# Design review: a nanobody against an archaeal JAB domain-containing protein

Target, a JAB domain-containing protein from Archaea: MSFRFKKELLEALCDACRQVYPNEFLALLGVKKDKGLVEEFVAVPAEFGRNFSSYRLDLLPIDSSIVGSIHSHPSASANPSIQDLKVFARGKVNLIIAFPFDLKTIKAFDNHGKELEIVME

Starting nanobody, numbered sequentially rather than by an antibody scheme: QVQLVESGGGLVQAGGSLRLSCAASGFTIRTSLSAWYRQAPGKEREWVAAIKPLTGTTKYADSVKGRFTISRDNAKNTVYLQMNSLKPEDTAVYYCYVLLNSEYWGQGTQVTVSA

In silico complex, binder last:
């Protein structure tokens, strides 16, 4: 399955990464009516880490539209770590946004860690 | 230095209306999940309404659906809860909640609905 991304979404994710820097930003990615278009995200607090399955889901609208994740790197490298690859296995599409957090520093990966092309709308 | 400042609570008769405000500073409300929770005396805090970042998709607890409306004014960096057709069982302390890199809570505002 391939995904397209709302440009406004990617820009907002970059803004969020910049707002919390030097802390990590972590969020879940969502789709709405168009199941191939990523247009929503919901932040996950960094203190809960990537083990968000124990996270307080009662605080979020329950939504079966979650398709993947995004997290930031405080370095200029958007290359996934070994730990990132373990998290990617749970999502269909995964983004890493690296410092200085603009559209050029985003890489996308599938659930196996294979780099994907980012298609914007 | 994220701050949430709630206002608009008070005493109102059943059937009345109130509008709660949550003014945010230190971050952009547009890119966060915002919500309202409430806690009645002797009860656990319960979720009331939420508004998602960007799209502004809203969700409501069944007990308030059709009576309460959550909204966001991005220019004022403020989240609102419009409460209509208020009932005595809506009496509670209402808390603003924002989810960003952490959970942030306001200090709460009292809403009291008299018969």
């Amino acid at each position: 399955m391939s995904f397209r991304f709302k440009k406004e979404l990617l820009e907002a994710l970059c803004d969020a990464c910049r707002q919390v820097y030097p802390n990590e930003f972590l969020a879940l990615l969502g789709v709405k009516k168009d199941k191939g278009l990523v247009e929503e995200f919901v932040a996950v607090p960094a203190e809960f880490g990537r083990n968000f399955s124990s996270y307080r889901l009662d605080l979020l609208p329950i939504d079966s539209s979650i398709v993947g994740s995004i997290h930031s790197h405080p370095s200029a490298s958007a290359n996934p770590s070994i730990q990132d690859l373990k998290v990617f296995a749970r999502g269909k599409v995964n983004l890493i946004i690296a410092f200085p957090f603009d559209l050029k520093t985003i890489k996308a990966f599938d659930n196996h860690g294979k780099e994907l092309e980012i298609v914007m709308e | 230095q994220v701050q949430l400042v709630e206002s608009g609570g008070g005493l109102v008769q059943a059937g009345g209306s109130l509008r709660l405000s949550c003014a945010a500073s230190g971050f952009t409300i547009r890119t966060s999940l915002s919500a309202w929770y409430r806690q009645a005396p002797g009860k656990e805090r319960e979720w009331v309404a939420a508004i998602k970042p960007l799209t502004g998709t809203t969700k409501y607890a069944d007990s308030v659906k059709g009576r309460f409306t959550i909204s966001r004014d991005n220019a004022k960096n403020t989240v609102y809860l419009q409460m209509n057709s208020l009932k005595p069982e809506d009496t509670a302390v209402y808390y603003c909640y924002v989810l960003l890199n952490s959970e942030y809570w306001g200090q709460g505002t009292q809403v009291t609905v008299s018969a």

Every structure and binding judgment here comes from computation, not from experiment.

## 1. Position 102

Tyrosine in place of the binder's Ser102 doesn't move predicted binding to the target. Serine hydrogen-bonds to target Glu47, while tyrosine finds no lasting partner, which suggests that this bond contributes little. The starting design remains the parent sequence.

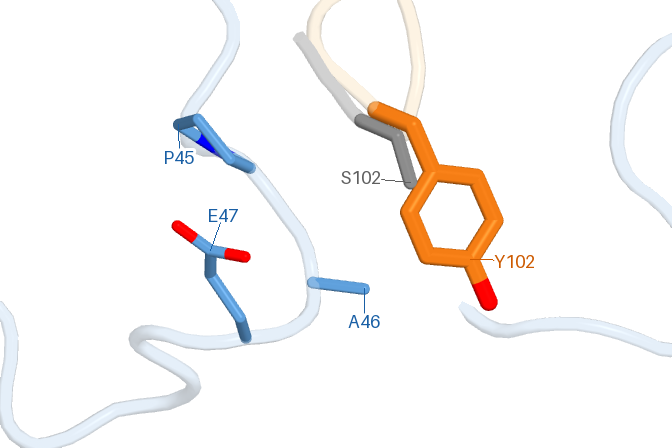
Tyrosine (orange) in place of Ser102 (gray), with target Pro45, Ala46 and Glu47 in blue. Only one of the repeated predictions is pictured each time, with dashes for its possible hydrogen bonds; the discussion ignores those that don't recur across predictions.

## 2. Position 33

With asparagine in place of the binder's Leu33, predicted affinity turns out much higher. In CDR1, leucine rests against target Val42, Leu60 and Pro61. Asparagine keeps Val42, gives up the other two, and meets target Ala43, hydrogen-bonding to its backbone. Satisfying a backbone polar group on this strand is probably worth more than the hydrophobic contact it replaces. A few contacts elsewhere disappear, including the bond from binder Ser102 to target Glu47. This mutant becomes the parent sequence.

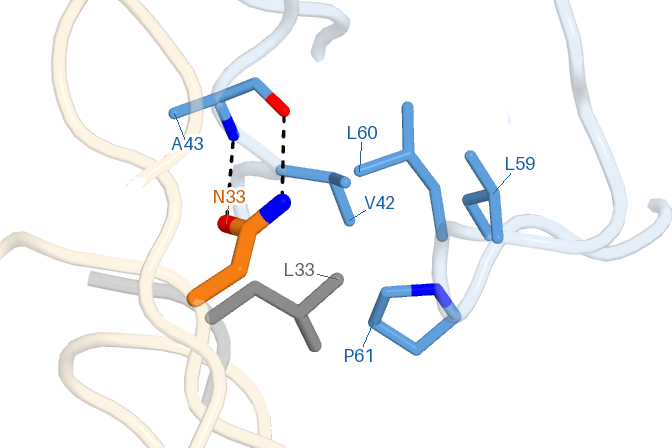
Asparagine in place of Leu33, with target Val42, Ala43, Leu60 and Pro61.

## 3. Position 101

Against the parent sequence, the mutant with histidine in place of Asn101 ties on predicted affinity. Both versions of this CDR3 residue touch target Val20 and form a backbone-to-backbone hydrogen bond with target Ala46. Histidine also reaches target Asn23, to no evident benefit, and is not kept.

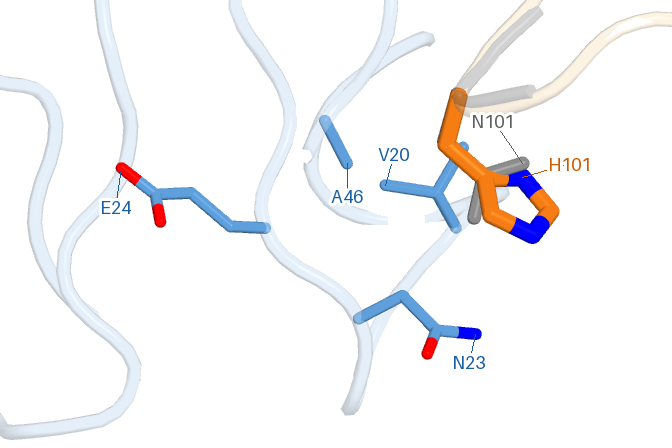
Histidine in place of Asn101, with target Val20, Asn23 and Ala46.

## 4. Positions 54 and 97

For the mutant with isoleucine in place of Leu54 and lysine in place of Tyr97, modelled affinity falls. The CDR2 leucine nestles among target Glu8, Leu9, Ala12 and Phe41, and isoleucine, which branches nearer the backbone, misses Leu9. In CDR3, tyrosine only grazes target Leu60, and lysine holds no stable contact. Either change could be responsible, and both are dropped.

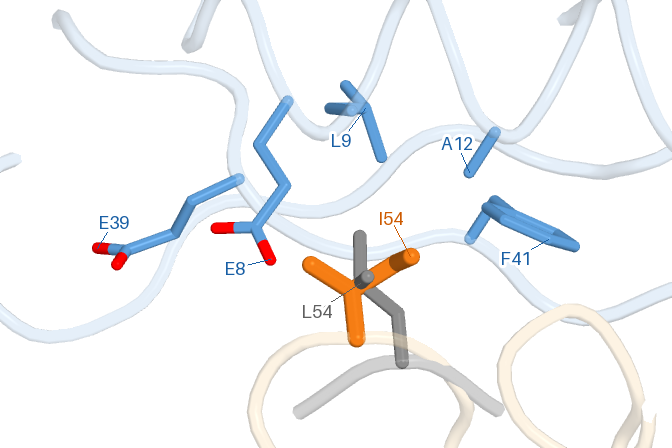
Isoleucine in place of Leu54, with target Glu8, Leu9, Ala12 and Phe41.

## 5. Position 54

The prediction for aspartate in place of the binder's Leu54 is a much worse binder. Of leucine's partners on the target only Ala12 remains, and the salt bridge from binder Arg30 to target Glu8 breaks. A short, charged side chain probably suits this largely hydrophobic patch poorly, especially beside a glutamate. Leucine stays.

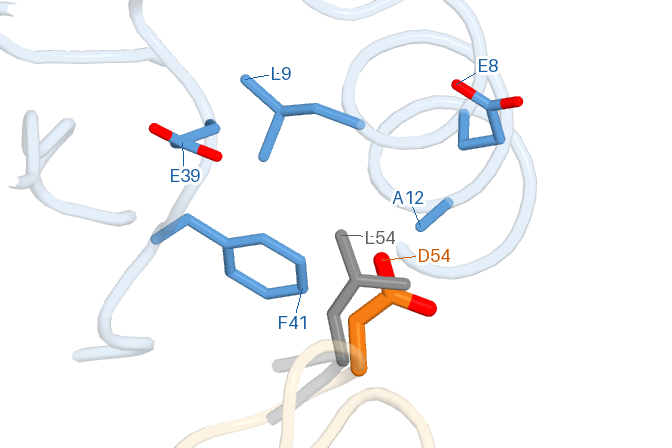
Aspartate in place of Leu54, with target Glu8, Leu9, Ala12 and Phe41.

## 6. Positions 30 and 33

Putting glutamine in place of Arg30 and valine in place of Asn33 in the binder severely impairs predicted binding. Neutral glutamine loses the salt bridge to target Glu8 and gains nothing steady in return. Valine touches target Val42 and Pro61, but its side chain cannot hydrogen-bond to the Ala43 backbone. This mutant does not separate the costs of the two losses, and neither change is kept.

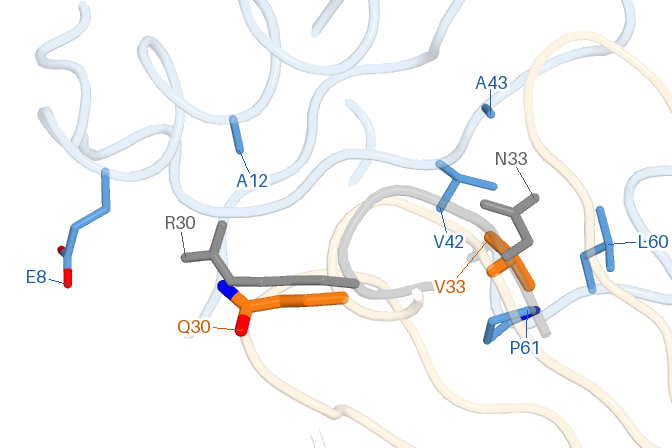
Glutamine in place of Arg30 and valine in place of Asn33, with target Glu8, Val42, Ala43 and Pro61.

## 7. Position 27

With isoleucine in place of the binder's Phe27, computed affinity turns out higher. Both residues merely brush target Gln19, so the local contacts do not explain the gain. Binder Leu100 does pick up target Phe25, which may reflect a small adjustment in how the loops sit. Ile27 joins the parent sequence.

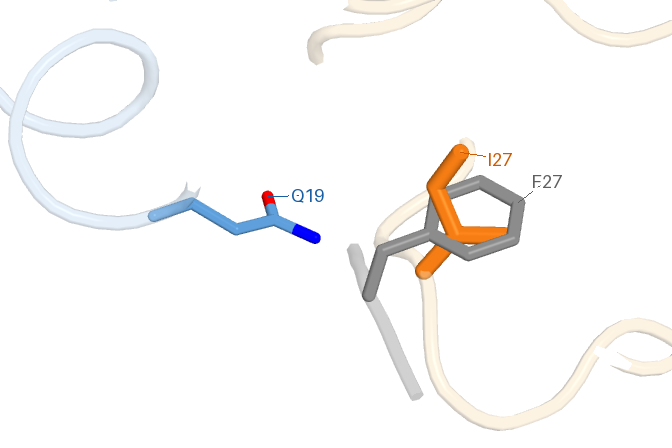
Isoleucine in place of Phe27, with target Gln19.

## 8. Position 103

Against the parent sequence, the mutant with aspartate in place of Glu103 ties on modelled affinity. Glutamate just skims target Leu59, and the shorter aspartate has no persistent partner, so this CDR3 position appears peripheral. A new hydrogen bond from binder Thr28 to target Gln19 brings no net gain, and Glu103 stays.

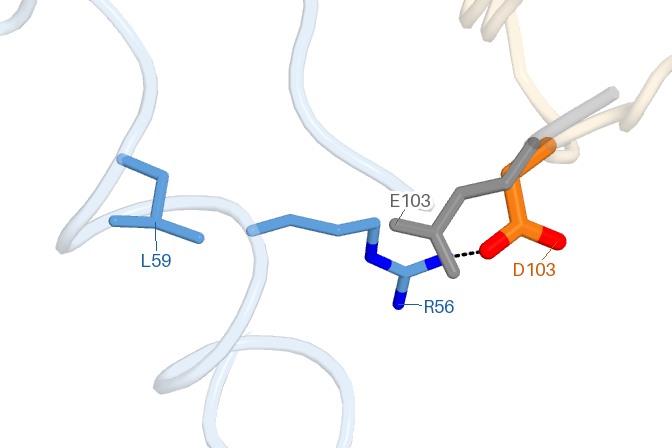
Aspartate in place of Glu103, with target Arg56 and Leu59.

## 9. Positions 55 and 100

For the mutant with lysine in place of Thr55 and methionine in place of Leu100, predicted affinity falls. Threonine lies against target Glu40 and hydrogen-bonds to it, whereas the longer lysine forms a salt bridge with target Glu39. Methionine retains leucine's contacts with target Gln19, Val20 and Phe25 and adds Ala16. A flexible salt bridge may be a poor trade for a snug hydrogen bond, but neither change is tested alone. Both are discarded.

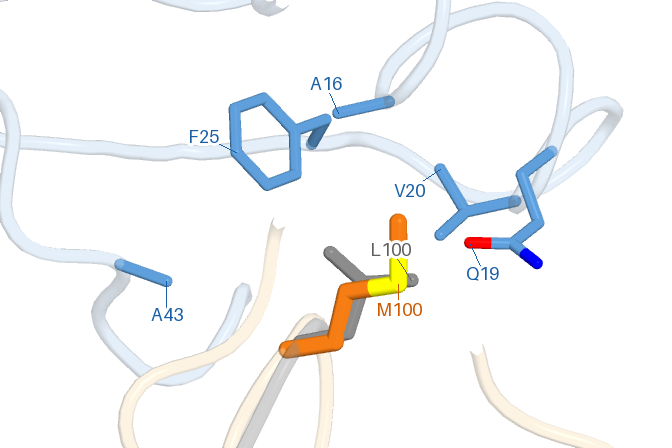
Methionine in place of Leu100, with target Ala16, Gln19, Val20 and Phe25.

## 10. Positions 26 and 31

The prediction for the mutant with arginine in place of Gly26 and leucine in place of Thr31 is a better binder. Threonine contacts target Ala12, while leucine extends along the same helix to cover Asp15 and Ala16 too. Glycine hardly meets target Gln19, and arginine settles on no target residue. Fuller nonpolar coverage of the helix is a plausible cause, though the changes are not tested apart. Both enter the parent sequence.

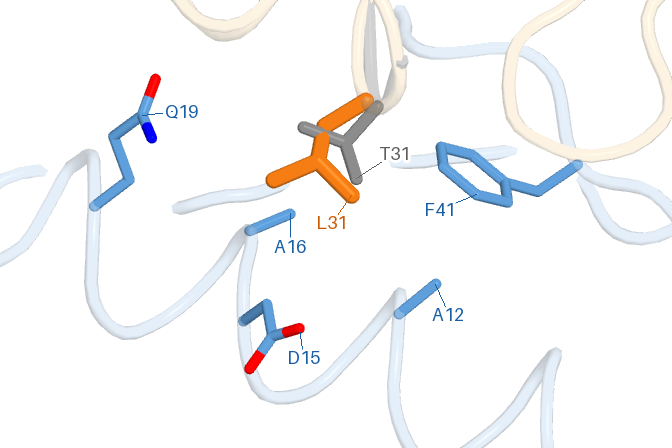
Leucine in place of Thr31, with target Ala12, Asp15 and Ala16.

## 11. Position 33

Leucine in place of the binder's Asn33, a return to the starting residue, impairs predicted binding. Contact with target Leu60 and Pro61 returns, and binder Ala50 and Lys59 also meet Pro61, but the hydrogen bond to the target's Ala43 backbone is gone. That bond again seems to outweigh broader contact with the loop. Asparagine stays.

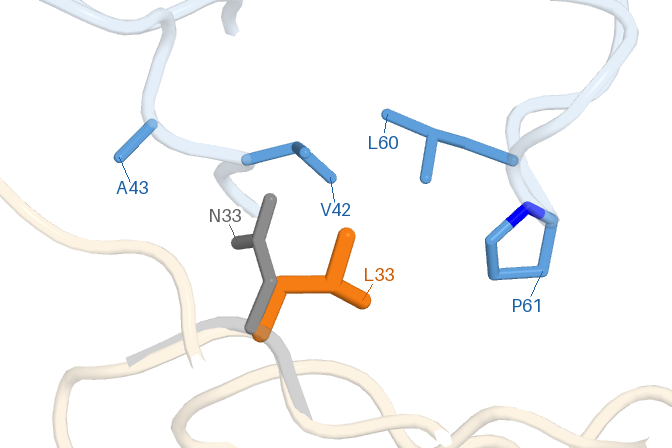
Leucine in place of Asn33, with target Val42, Ala43, Leu60 and Pro61.

## 12. Positions 31 and 57

With arginine in place of Leu31 and tyrosine in place of Thr57 in the binder, predicted affinity turns out far lower. In the parent sequence, leucine covers target Ala12, Asp15 and Ala16, and threonine hydrogen-bonds to target Glu40. The mutant cannot be placed reliably on the target, so its contacts are unknown, and crowding by either larger side chain is only a guess. Neither is kept.

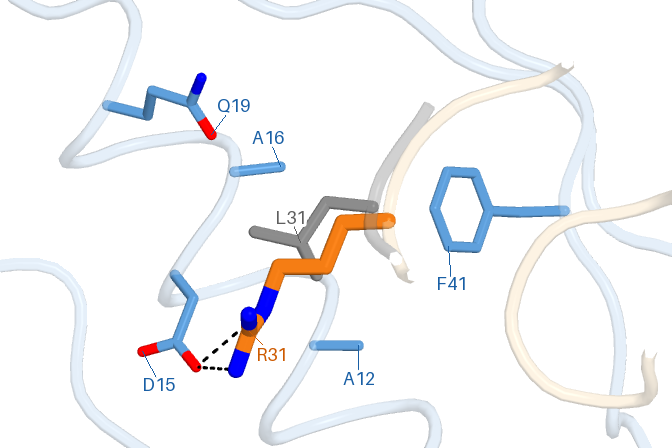
Arginine in place of Leu31, with target Ala12, Asp15 and Ala16.

## 13. Position 101

Against the parent sequence, the mutant with serine in place of Asn101 ties on computed affinity. The smaller residue preserves both the contact with target Val20 and the main-chain hydrogen bond to target Ala46, suggesting that the side chain matters little here. The parent sequence is unchanged.

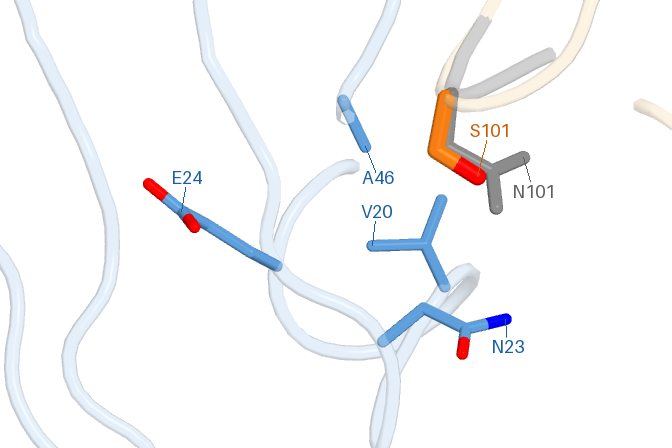
Serine in place of Asn101, with target Val20 and Ala46.

## 14. Position 53

For the mutant with phenylalanine in place of Pro53, modelled affinity falls sharply. The CDR2 proline sits against target Phe41, and phenylalanine reaches Glu40 as well. The losses appear in the binder's CDR1: Asn33 no longer bonds to target Ala43, Leu31 leaves target Ala16, and Arg30 switches from target Glu8 to Asp15. The bulky ring probably shifts the binder on its site. Proline stays.

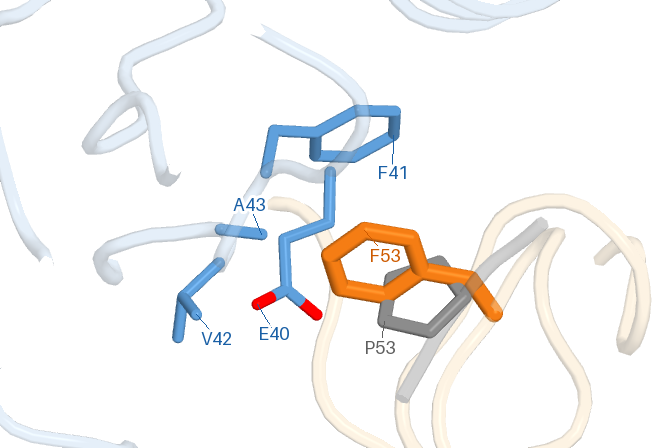
Phenylalanine in place of Pro53, with target Glu40, Phe41, Val42 and Ala43.

## 15. Position 53

The prediction for aspartate in place of the binder's Pro53 is a much worse binder. Aspartate still touches target Phe41, but it sets a charge against a nonpolar ring. Binder Arg30 again moves from target Glu8 to Asp15, while binder Asn33 and Lys52 lose their close fit against target Ala43 and Val42, respectively. Both substitutions at this position point to a need for something compact and rigid, and proline is retained.

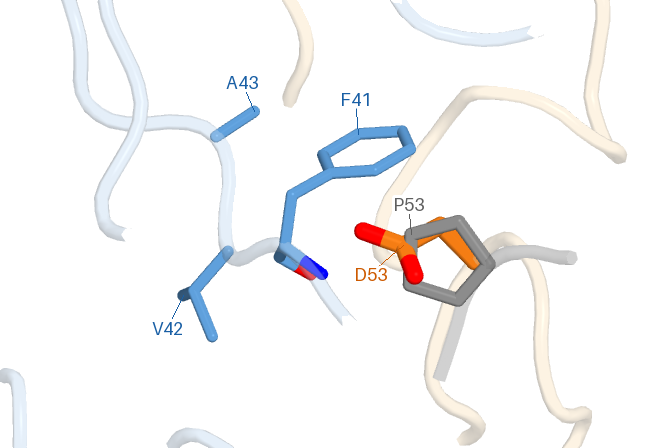
Aspartate in place of Pro53, with target Phe41, Val42 and Ala43.

## 16. Position 33

Valine in place of the binder's Asn33, now on its own, impairs predicted binding. Like leucine, it touches target Val42 and Pro61 but offers no hydrogen bond to Ala43. Binder Glu103 also ends up near the like-charged target Glu47. The drop is smaller than in mutant 6, hinting that Arg30 mattered there, although the parent sequences differ. The change is rejected.

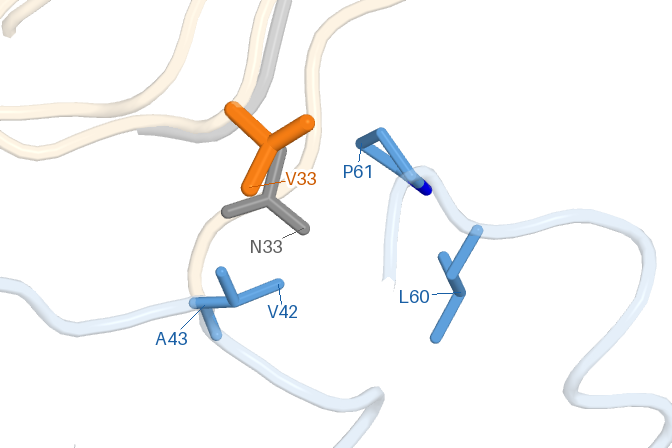
Valine in place of Asn33, with target Val42, Ala43 and Pro61.

## 17. Position 101

With leucine in place of the binder's Asn101, predicted affinity turns out essentially unchanged. Leucine keeps target Val20 and the backbone bond to target Ala46, and adds close contact with Asn23 and Ala46. Meanwhile binder Thr28 loses its backbone bond to target Gln19, and binder Leu100 parts from that residue. The gains and losses may cancel, and Asn101 stays.

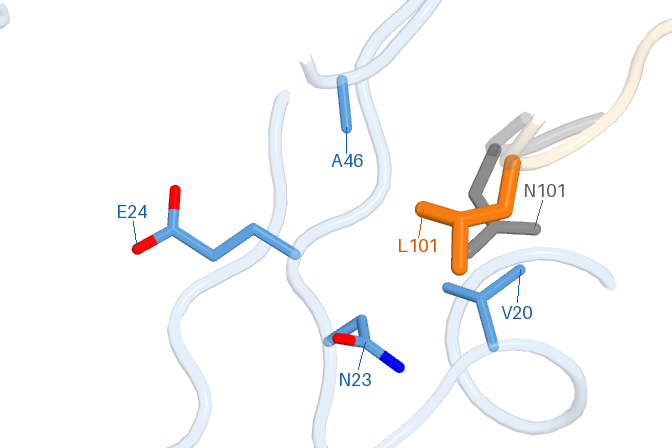
Leucine in place of Asn101, with target Val20, Asn23 and Ala46.

## 18. Position 99

Against the parent sequence, the mutant with phenylalanine in place of Leu99 ties on predicted affinity. Both side chains lie over target Val44 and Pro45, and the ring also reaches Ala43. However, binder Asn101 loses its backbone bond with target Ala46, and binder Leu31 loses target Ala16. The extra bulk seems to cost about as much as it gains, so leucine stays.

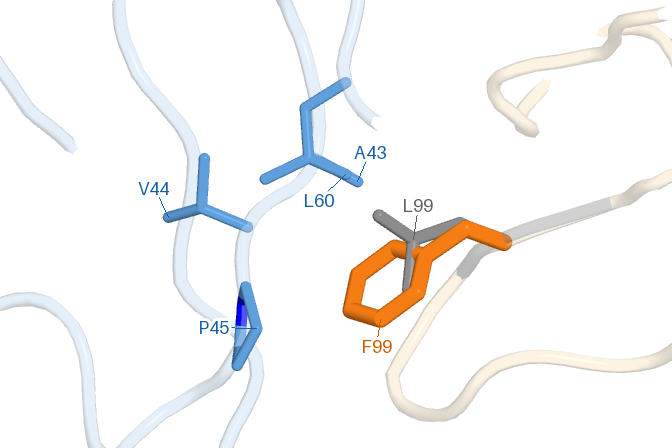
Phenylalanine in place of Leu99, with target Ala43, Val44 and Pro45.

## What this target wants from a binder

The best design is mutant 10, which carries Arg26, Ile27, Leu31 and Asn33. It is predicted to bind far better than the start, and its interface is modelled with confidence.

Final sequence: QVQLVESGGGLVQAGGSLRLSCAASRITIRLSNSAWYRQAPGKEREWVAAIKPLTGTTKYADSVKGRFTISRDNAKNTVYLQMNSLKPEDTAVYYCYVLLNSEYWGQGTQVTVSA

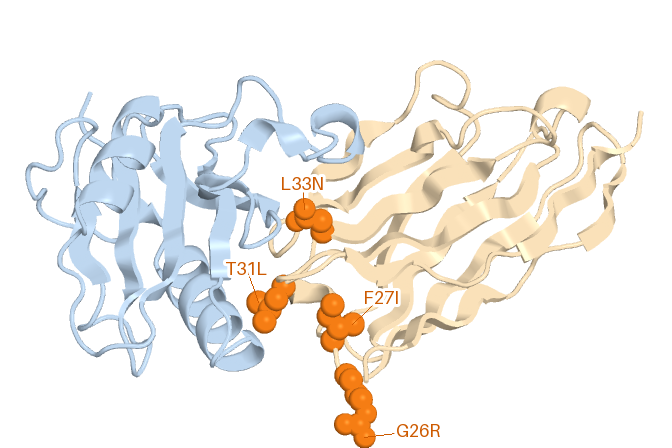
The whole final complex, with the target in pale blue, the binder in pale orange and the side chains that differ from the start as orange spheres.

The predictions favor a binder that engages both the target's strand from Glu40 to Ala43 and its helix from Glu8 to Val20. The clearest preference is at binder position 33, where asparagine bonds to the target's Ala43 backbone and outperforms leucine and valine. In CDR2, they favor compact Pro53 against target Phe41 and hydrophobic Leu54 between that ring and the helix. Binder Lys52, Thr55 and Thr57 supply charge and hydrogen bonds to target Glu40, though none is tested alone.

Along the helix, the favored design pairs positive Arg30 with target Glu8 and lays nonpolar Leu31 over target Ala12 and Ala16. The gain with Leu31 cannot be separated from Arg26, and Ile27 helps for unclear reasons. In CDR3, hydrophobic residues at 99 and 100 cover target Val44, Pro45, Val20 and Phe25. Position 101 accepts varied side chains, and the changes tried at 102 and 103 make little difference.

The predictions argue against aspartate at 53 or 54, a bulky ring at 53, a hydrophobic residue at 33, and arginine at 31 combined with tyrosine at 57. They also give no reward for added contacts that come at the expense of hydrogen bonds to the target's backbone.